The target is a phage transcriptional regulator of the RinA family from Clostridium, and the sequence used here may be just one domain of it. Its binding site is mostly helical, with a pair of exposed tyrosines, a short loop and a scattering of charged side chains, many of them positive.

Target sequence: MSKKDDKKFKLTEYTLYNYSSLDVIINNLLLDIEDLQNDITIKASTFEEAIHTNDFRSSVENEVIRRDEKVNVRIKELDAERRCKSNLKRKIDGALTVLTKIELDLVKLRYFSKEKKTWIAVSSELGFDKDHCIKMRNNIIDKLSSLIYP

The starting design was a helical minibinder of 91 residues: GKEEMREIIQEHKETLAETKATLQEAKRLAKEQGNRSAYNEVLGYKNMYTAKKGDAQDAVAGLVDEKDAKALLGEIEDLLAMIEALLKKLQ

Predicted complex (target, then binder):
């Protein structure tokens, strides 16, 4: 196996081990973005009330502008990460559709379950020899890596 | 032989302990820095650690042959190397 194939194999395994967390990560990113957007809206309303009073208007305006710039940068960072994770999840979901039922069951047991079943447990549940399950895993990862990380 | 298997299992234990300690330090730094991306990466490596630890427990129980025990050691060492690279970036 070439060094390049090794890297894609390992990356694909990492990706599968973390697949079940992606929805939670994406949803948490969306919630954090929403919170930051709401924070800007609340401060804008307070800012409009303050600037109508005629006192220390320049200082208030400068502080709001600086805070808004930091918050907007943070929103862009979170949204970029959210899009990256969402795109990855869509690539994985598409790639999984090429697996047989037995291959998908192996992936669920080894990579998606909370417990991360050992190879002996996987072989017992699927009804195959352990060495056969490991060979099947290698074939699965080769297929998925080609689809997710061409 | 049986003596080689015992040595391999000892190496599993030592490398897993180092992996766990390195994971915990990376987690501490990522949390301290507010680095969400690194923190999520740590959680990902924890999932891999859990799977390798389970396989190592099967080896301790005598359910794994020498060939598979050696392959497992290599997998644990690869995982440790990935976590060490993450930790280095955080330092």
């Amino acid at each position: 196996m070439s060094k390049k194939d090794d890297k894609k194999f390992k990356l694909t395994e990492y990706t599968l081990y973390n697949y079940s967390s992606l929805d939670v990560i994406i949803n948490n990113l969306l919630l954090d973005i929403e919170d930051l957007q709401n924070d800007i809206t609340i401060k804008a309303s307070t800012f409009e009330e303050a600037i109508h009073t005629n006192d220390f208007r320049s200082s208030v305006e400068n502080e709001v502008i600086r805070r808004d710039e930091k918050v907007n940068v943070r929103i862009k960072e979170l949204d970029a990460e959210r899009r990256c994770k969402s795109n990855l999840k869509r690539k994985i979901d598409g790639a999984l559709t090429v697996l047989t039922k037995i291959e998908l069951d192996l992936v669920k047991l080894r990579y998606f379950s909370k417990e991360k079943k050992t190879w002996i447990a996987v072989s017992s549940e699927l009804g195959f020899d352990k060495d056969h399950c490991i060979k099947m895993r290698n074939n699965i990862i080769d297929k998925l890596s080609s689809l997710i990380y061409p | 032989g049986k003596e080689e298997m015992r040595e391999i299992i000892q190496e599993h234990k030592e490398t897993l302990a180092e992996t766990k300690a390195t994971l915990q330090e990376a987690k501490r730094l990522a949390k301290e820095q507010g680095n969400r991306s690194a923190y999520n990466e740590v959680l990902g490596y924890k999932n891999m650690y859990t799977a390798k630890k389970g396989d190592a427990q099967d080896a301790v129980a005598g359910l794994v042959d020498e060939k598979d025990a050696k392959a497992l050691l290599g997998e644990i060492e690869d995982l440790l190397a990935m976590i060490e690279a993450l930790l280095k970036k955080l330092q």

All structures and binding effects here are model predictions, and experiments might show something different.

The binder's second helix made most of the initial contacts. Its Y45, M48 and A51 covered the target's tyrosines, Y14 and Y17. Further along, binder D55 formed a salt bridge with target R110 and a hydrogen bond to the backbone of W119, while binder D58 hydrogen-bonded to target T118 and lay against I120. The binder's R36 paired with target D32, and its third helix added salt bridges from D68 to target K130 and from D78 to target K10. Each variant was built on the best design so far, called the working design, and compared with it.

The first variant, N47→K, left the modelled interaction essentially unchanged. In the binder's second helix, N47 had hydrogen-bonded to target N18 and the backbone of Y17, and had rested against K116. The lysine gave these up and lay along Y17, while binder E75 found a salt bridge with target R137. The gains and losses may have cancelled out, and the starting sequence remained the working design.

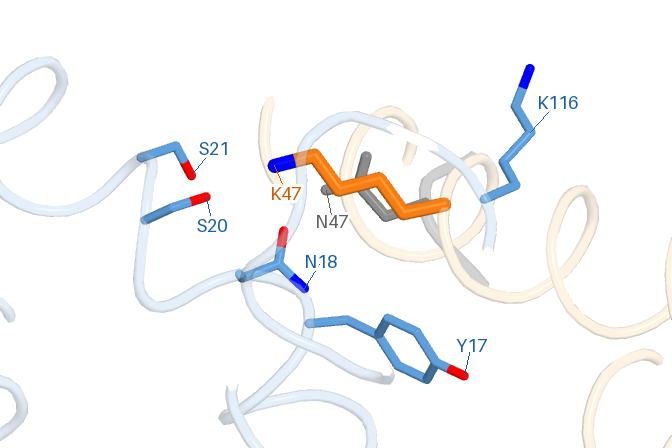
N47→K near target Y17, N18, S21 and K116, with the old side chain in gray, the new one in orange and target residues in blue. These views use one predicted model apiece and draw its polar contacts as dashes; only those that persist from model to model count as bonds in the text.

With A51→D, the modelled interaction became much weaker, and no reliable bound arrangement emerged. The binder's alanine had sat against the ring of target Y17. Aspartate might seem a good partner for the nearby R110 and K116, but a short carboxylate pressed against an aromatic ring probably loses water without being repaid. Alanine stayed.

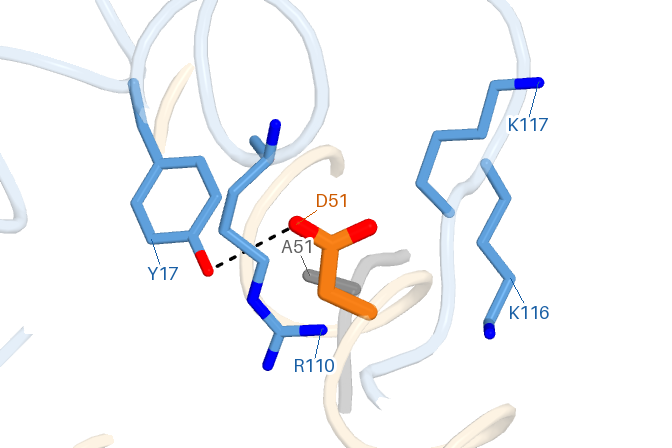
A51→D beside target Y17, R110 and K116.

The combination E41→D/A51→H/D68→N weakened the modelled interaction and was not kept. Each new side chain found a partner: D41 hydrogen-bonded to target Y14, which the glutamate had only grazed, and H51 reached beyond Y17 to target K116 and R110, bonding to the latter's backbone. N68 exchanged the salt bridge with target K130 for a hydrogen bond to D131. Meanwhile, binder G44 lost its backbone hydrogen bond to target N18, and binder D65 came close to the similarly charged D131. The cost cannot be assigned to any one mutation, but the added hydrogen bonds did not make a better design.

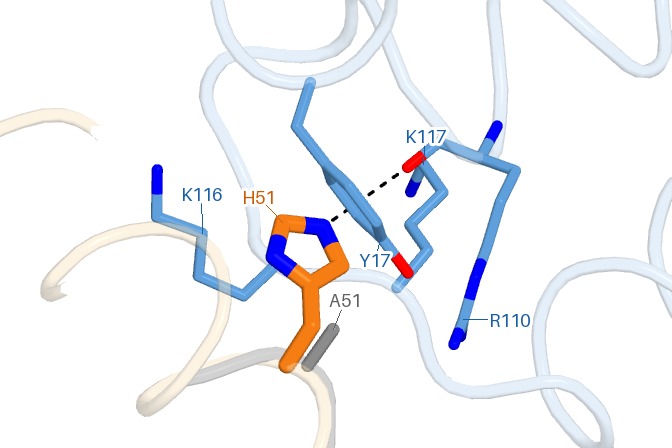
A51→H with target Y17, R110 and K116.

G54→P made the modelled interaction far weaker. Glycine and proline both only brushed target T118, so the direct contact explains little. Proline lacks the backbone NH that a helix relies on, and it likely distorted the binder's main contact helix. Consistent with that, binder N40 left target I25, and N47 lost its hold on K116 and the Y17 backbone. The mutation was discarded.

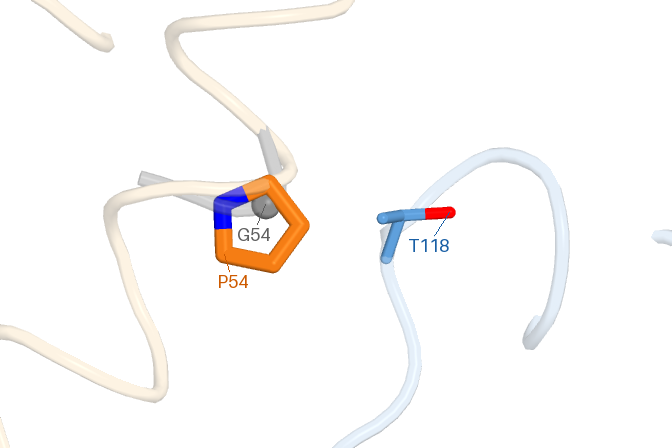
G54→P next to target T118.

Next came S37→E/N47→K/V60→A, and the modelled interaction got stronger. This time K47 hydrogen-bonded to target S21 and lay against K116, replacing the asparagine's bonds to Y17 and N18. Binder S37 had been in marginal contact with target E81, and neither E37 nor either residue at position 60 had a lasting partner. The bridge from binder E75 to target R137 appeared again, but it had also turned up in weaker variants. Since N47→K alone had been neutral, the gain presumably needed at least one of the other mutations, in a way the contacts do not reveal. This variant became the working design, with all three mutations carried forward.

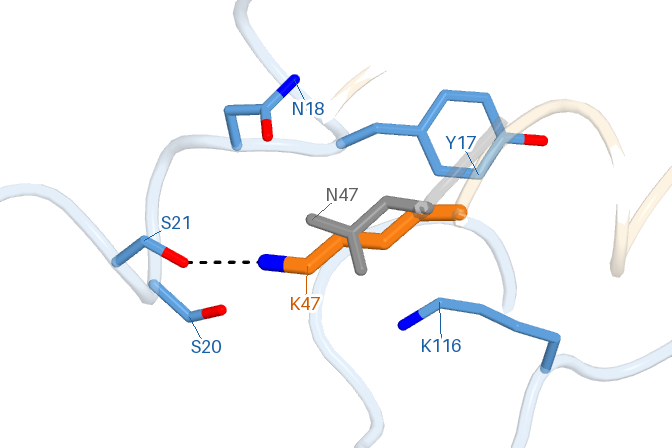
N47→K among target Y17, N18, S21 and K116.

For E41→N/G44→Y/D68→E, the modelled interaction was much weaker, with no dependable placement of the binder. In the working design, E41 skimmed target Y14, G44 lay just off Y14 and N18, and D68 paired with target K130. A tyrosine ring where there had been no side chain at all could have pushed the proteins apart, although this variant alone cannot separate the three mutations. None was retained.

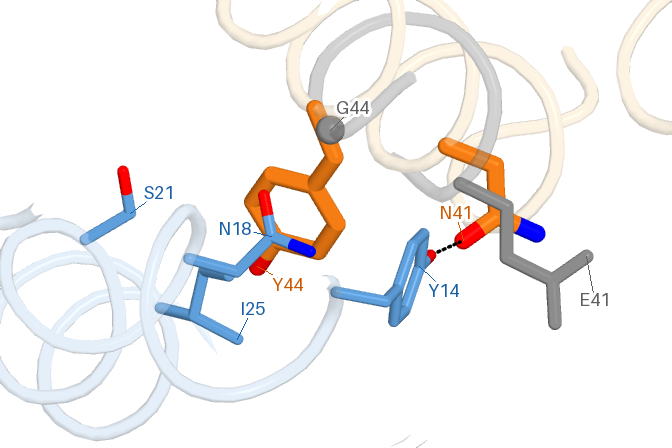
G44→Y and E41→N facing target Y14, N18, S21 and I25.

On its own, G44→L also sharply weakened the modelled interaction. The leucine touched target Y14, Y17 and N18, seemingly an improvement on glycine's faint contacts, but binder M48 lost its packing against Y14. Together with the tyrosine variant, this suggests that glycine lets the helix approach the target closely, and that a bulky side chain acts as a wedge. G44 was kept.

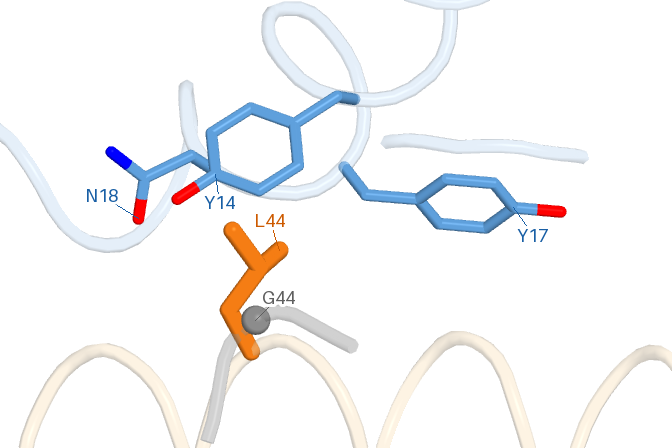
G44→L against target Y14, Y17 and N18.

Reversing a charge with K47→E gave a weaker modelled interaction. The glutamate still lay against target K116 and now formed a salt bridge with it, but the lysine's hydrogen bond to target S21 was gone. An exposed salt bridge often earns little, because both partners are already well solvated, and this one may not have covered the loss. The working design held on to K47.

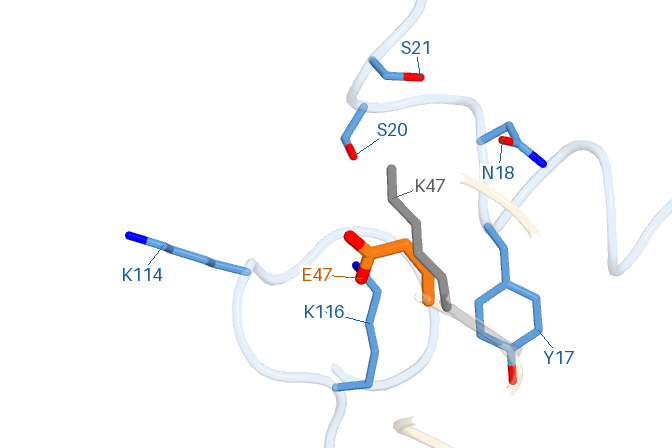
K47→E near target Y17, S21 and K116.

The modelled interaction fell steeply with M48→L/T50→L/A51→D, and the binder had no convincing bound position. M48 had spanned target Y14 and Y17, T50 had touched target K116, and A51 had rested on Y17. A51→D had been very damaging by itself and could account for this result, so little can be concluded about either leucine. The variant was set aside.

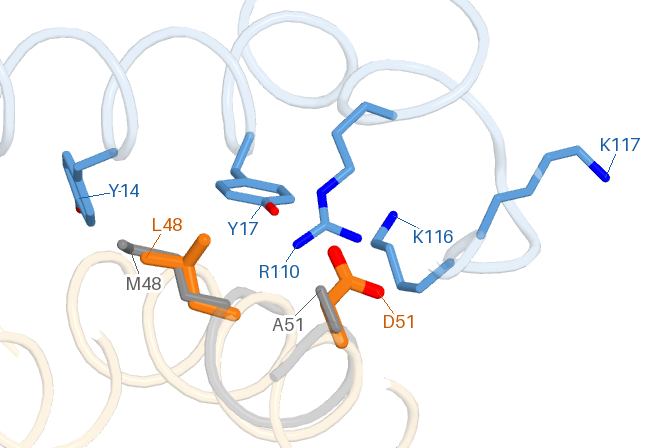
M48→L and A51→D laid onto the earlier design's pose, with target Y14, Y17, R110 and K116.

K52→Y strengthened the modelled interaction. The lysine, on the binder's second helix, had been close to target R110 and R137, putting positive charge next to positive charge. Tyrosine removed that pairing and hydrogen-bonded to target K10. Binder E75 also gained a salt bridge to K10, though it came near the negative E13, and binder A51 picked up contact with target K116. Relief of repulsion and the new bonds to K10 probably both helped. Y52 joined the working design.

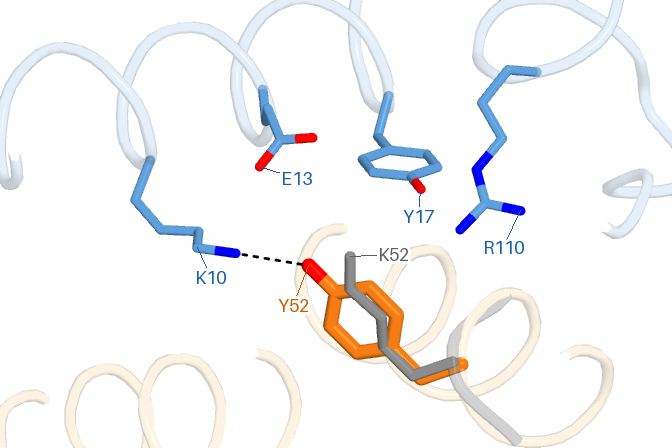
K52→Y with target K10, E13, Y17 and R110.

In the loop between the binder's second and third helices, L63→F made no appreciable difference to the modelled interaction. Phenylalanine leaned on target I120 just as leucine had, and reached nothing new. Leucine apparently covered this small hydrophobic spot well enough, and it stayed.

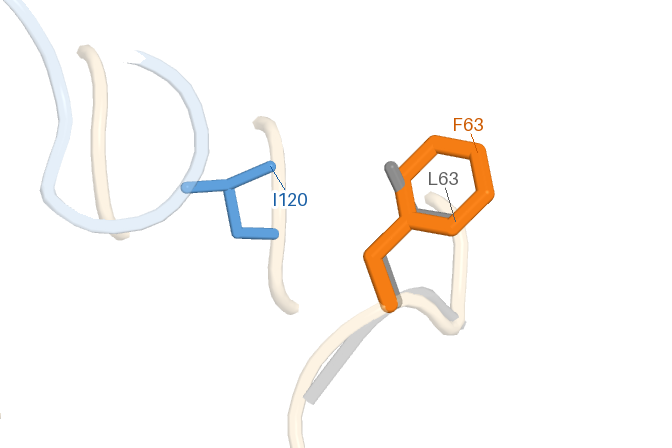
L63→F beside target I120.

M48→T/D58→P/E75→I left the modelled interaction far weaker, with no trustworthy complex to inspect. Threonine is much shorter than the methionine that had covered target Y14 and Y17. Proline removed D58's hydrogen bond to target T118 and risked bending the helix, while isoleucine could not replace E75's salt bridges to target K10 and R137. Any of these could have been costly, and none was carried forward.

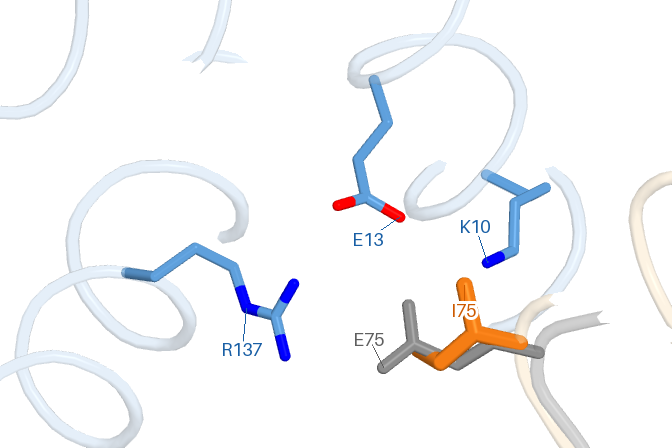
E75→I laid onto the earlier design's pose, near target K10, E13 and R137.

After A51→F, the modelled interaction was about as strong as before. The ring kept alanine's contacts with target Y17 and K116 and extended to R110. There was evidently room here, which suggests that aspartate's problem was its charge rather than its size, and leaves open whether histidine had done any harm. The extra packing brought no clear benefit, so A51 remained.

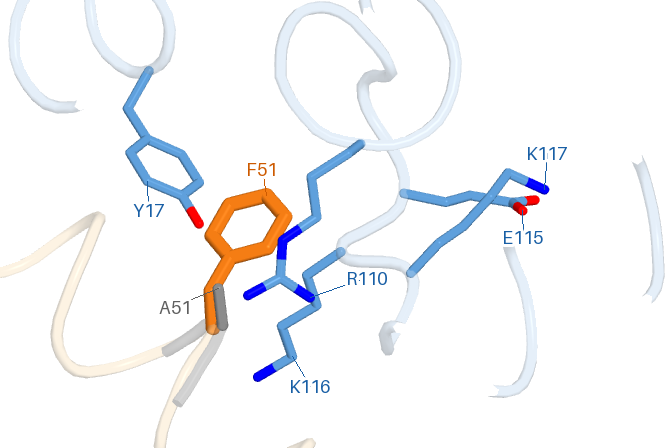
A51→F among target Y17, R110 and K116.

Lengthening a side chain in the binder's third helix with D68→E also held the modelled interaction steady. Glutamate kept the salt bridge to target K130 and added packing against K130 and I134, but it was still near the negative D131. This points away from D68→E as the main cause of the earlier loss with E41→N/G44→Y/D68→E. The working design was unchanged.

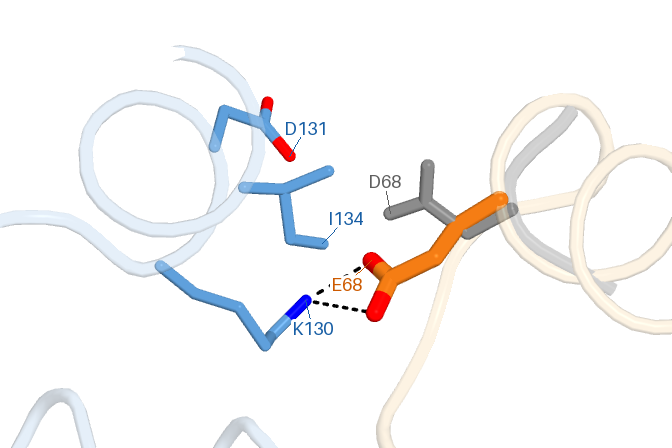
D68→E with target K130, D131 and I134.

With E41→S/L63→Y/D68→Y, the modelled interaction grew neither clearly stronger nor weaker. S41 grazed target Y14 as glutamate had, and Y63 took over leucine's contact with target I120. Y68 gave up the salt bridge, along with the repulsion from target D131, and packed against W119, K130 and I134. These positions seem accommodating, although opposing effects could have offset each other. The mutations were not adopted.

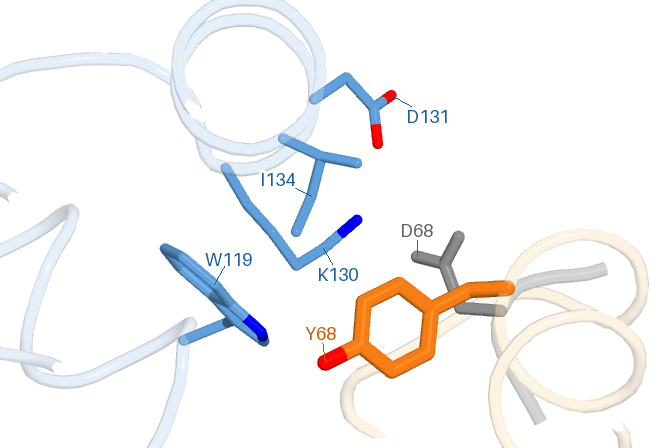
D68→Y against target W119, K130, D131 and I134.

The best design overall carried S37→E/N47→K/K52→Y/V60→A. Its modelled interaction was far stronger than that of the starting design, and its interface was predicted with confidence.

Final sequence: GKEEMREIIQEHKETLAETKATLQEAKRLAKEQGNREAYNEVLGYKKMYTAYKGDAQDAAAGLVDEKDAKALLGEIEDLLAMIEALLKKLQ

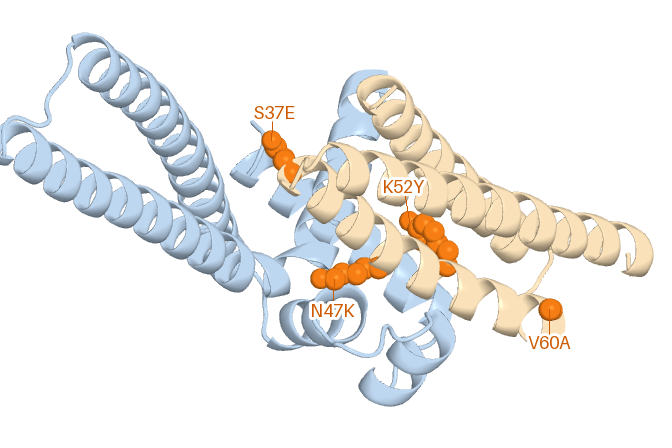
The whole final complex, with the target in pale blue, the binder in pale orange and the side chains that differ from the start as orange spheres.

For this target, the predictions favor an unbroken helix lying close against Y14 and Y17. On the binder, that means glycine at 44, with Y45 and M48 covering the tyrosines and a nonpolar residue at 51, where alanine is enough and phenylalanine fits. Position 52 does better with a neutral tyrosine that bonds to target K10 than with a lysine near the target's arginines. At 47, lysine reaching target S21 is preferred to glutamate, though it improved on asparagine only alongside S37→E/V60→A.

Around this core, the best model has binder D55, D58 and E75 meeting target R110, T118 and the K10/R137 pair, and binder R36 meeting target D32 and E81, though none of these was tested alone. Binder position 63 accepts leucine or an aromatic ring against target I120, and 68 appears to take either an acid or a tyrosine. The predictions argue against bulk at 44, aspartate at 51 and proline within the contact helix, and against assuming that an extra contact or salt bridge will strengthen binding.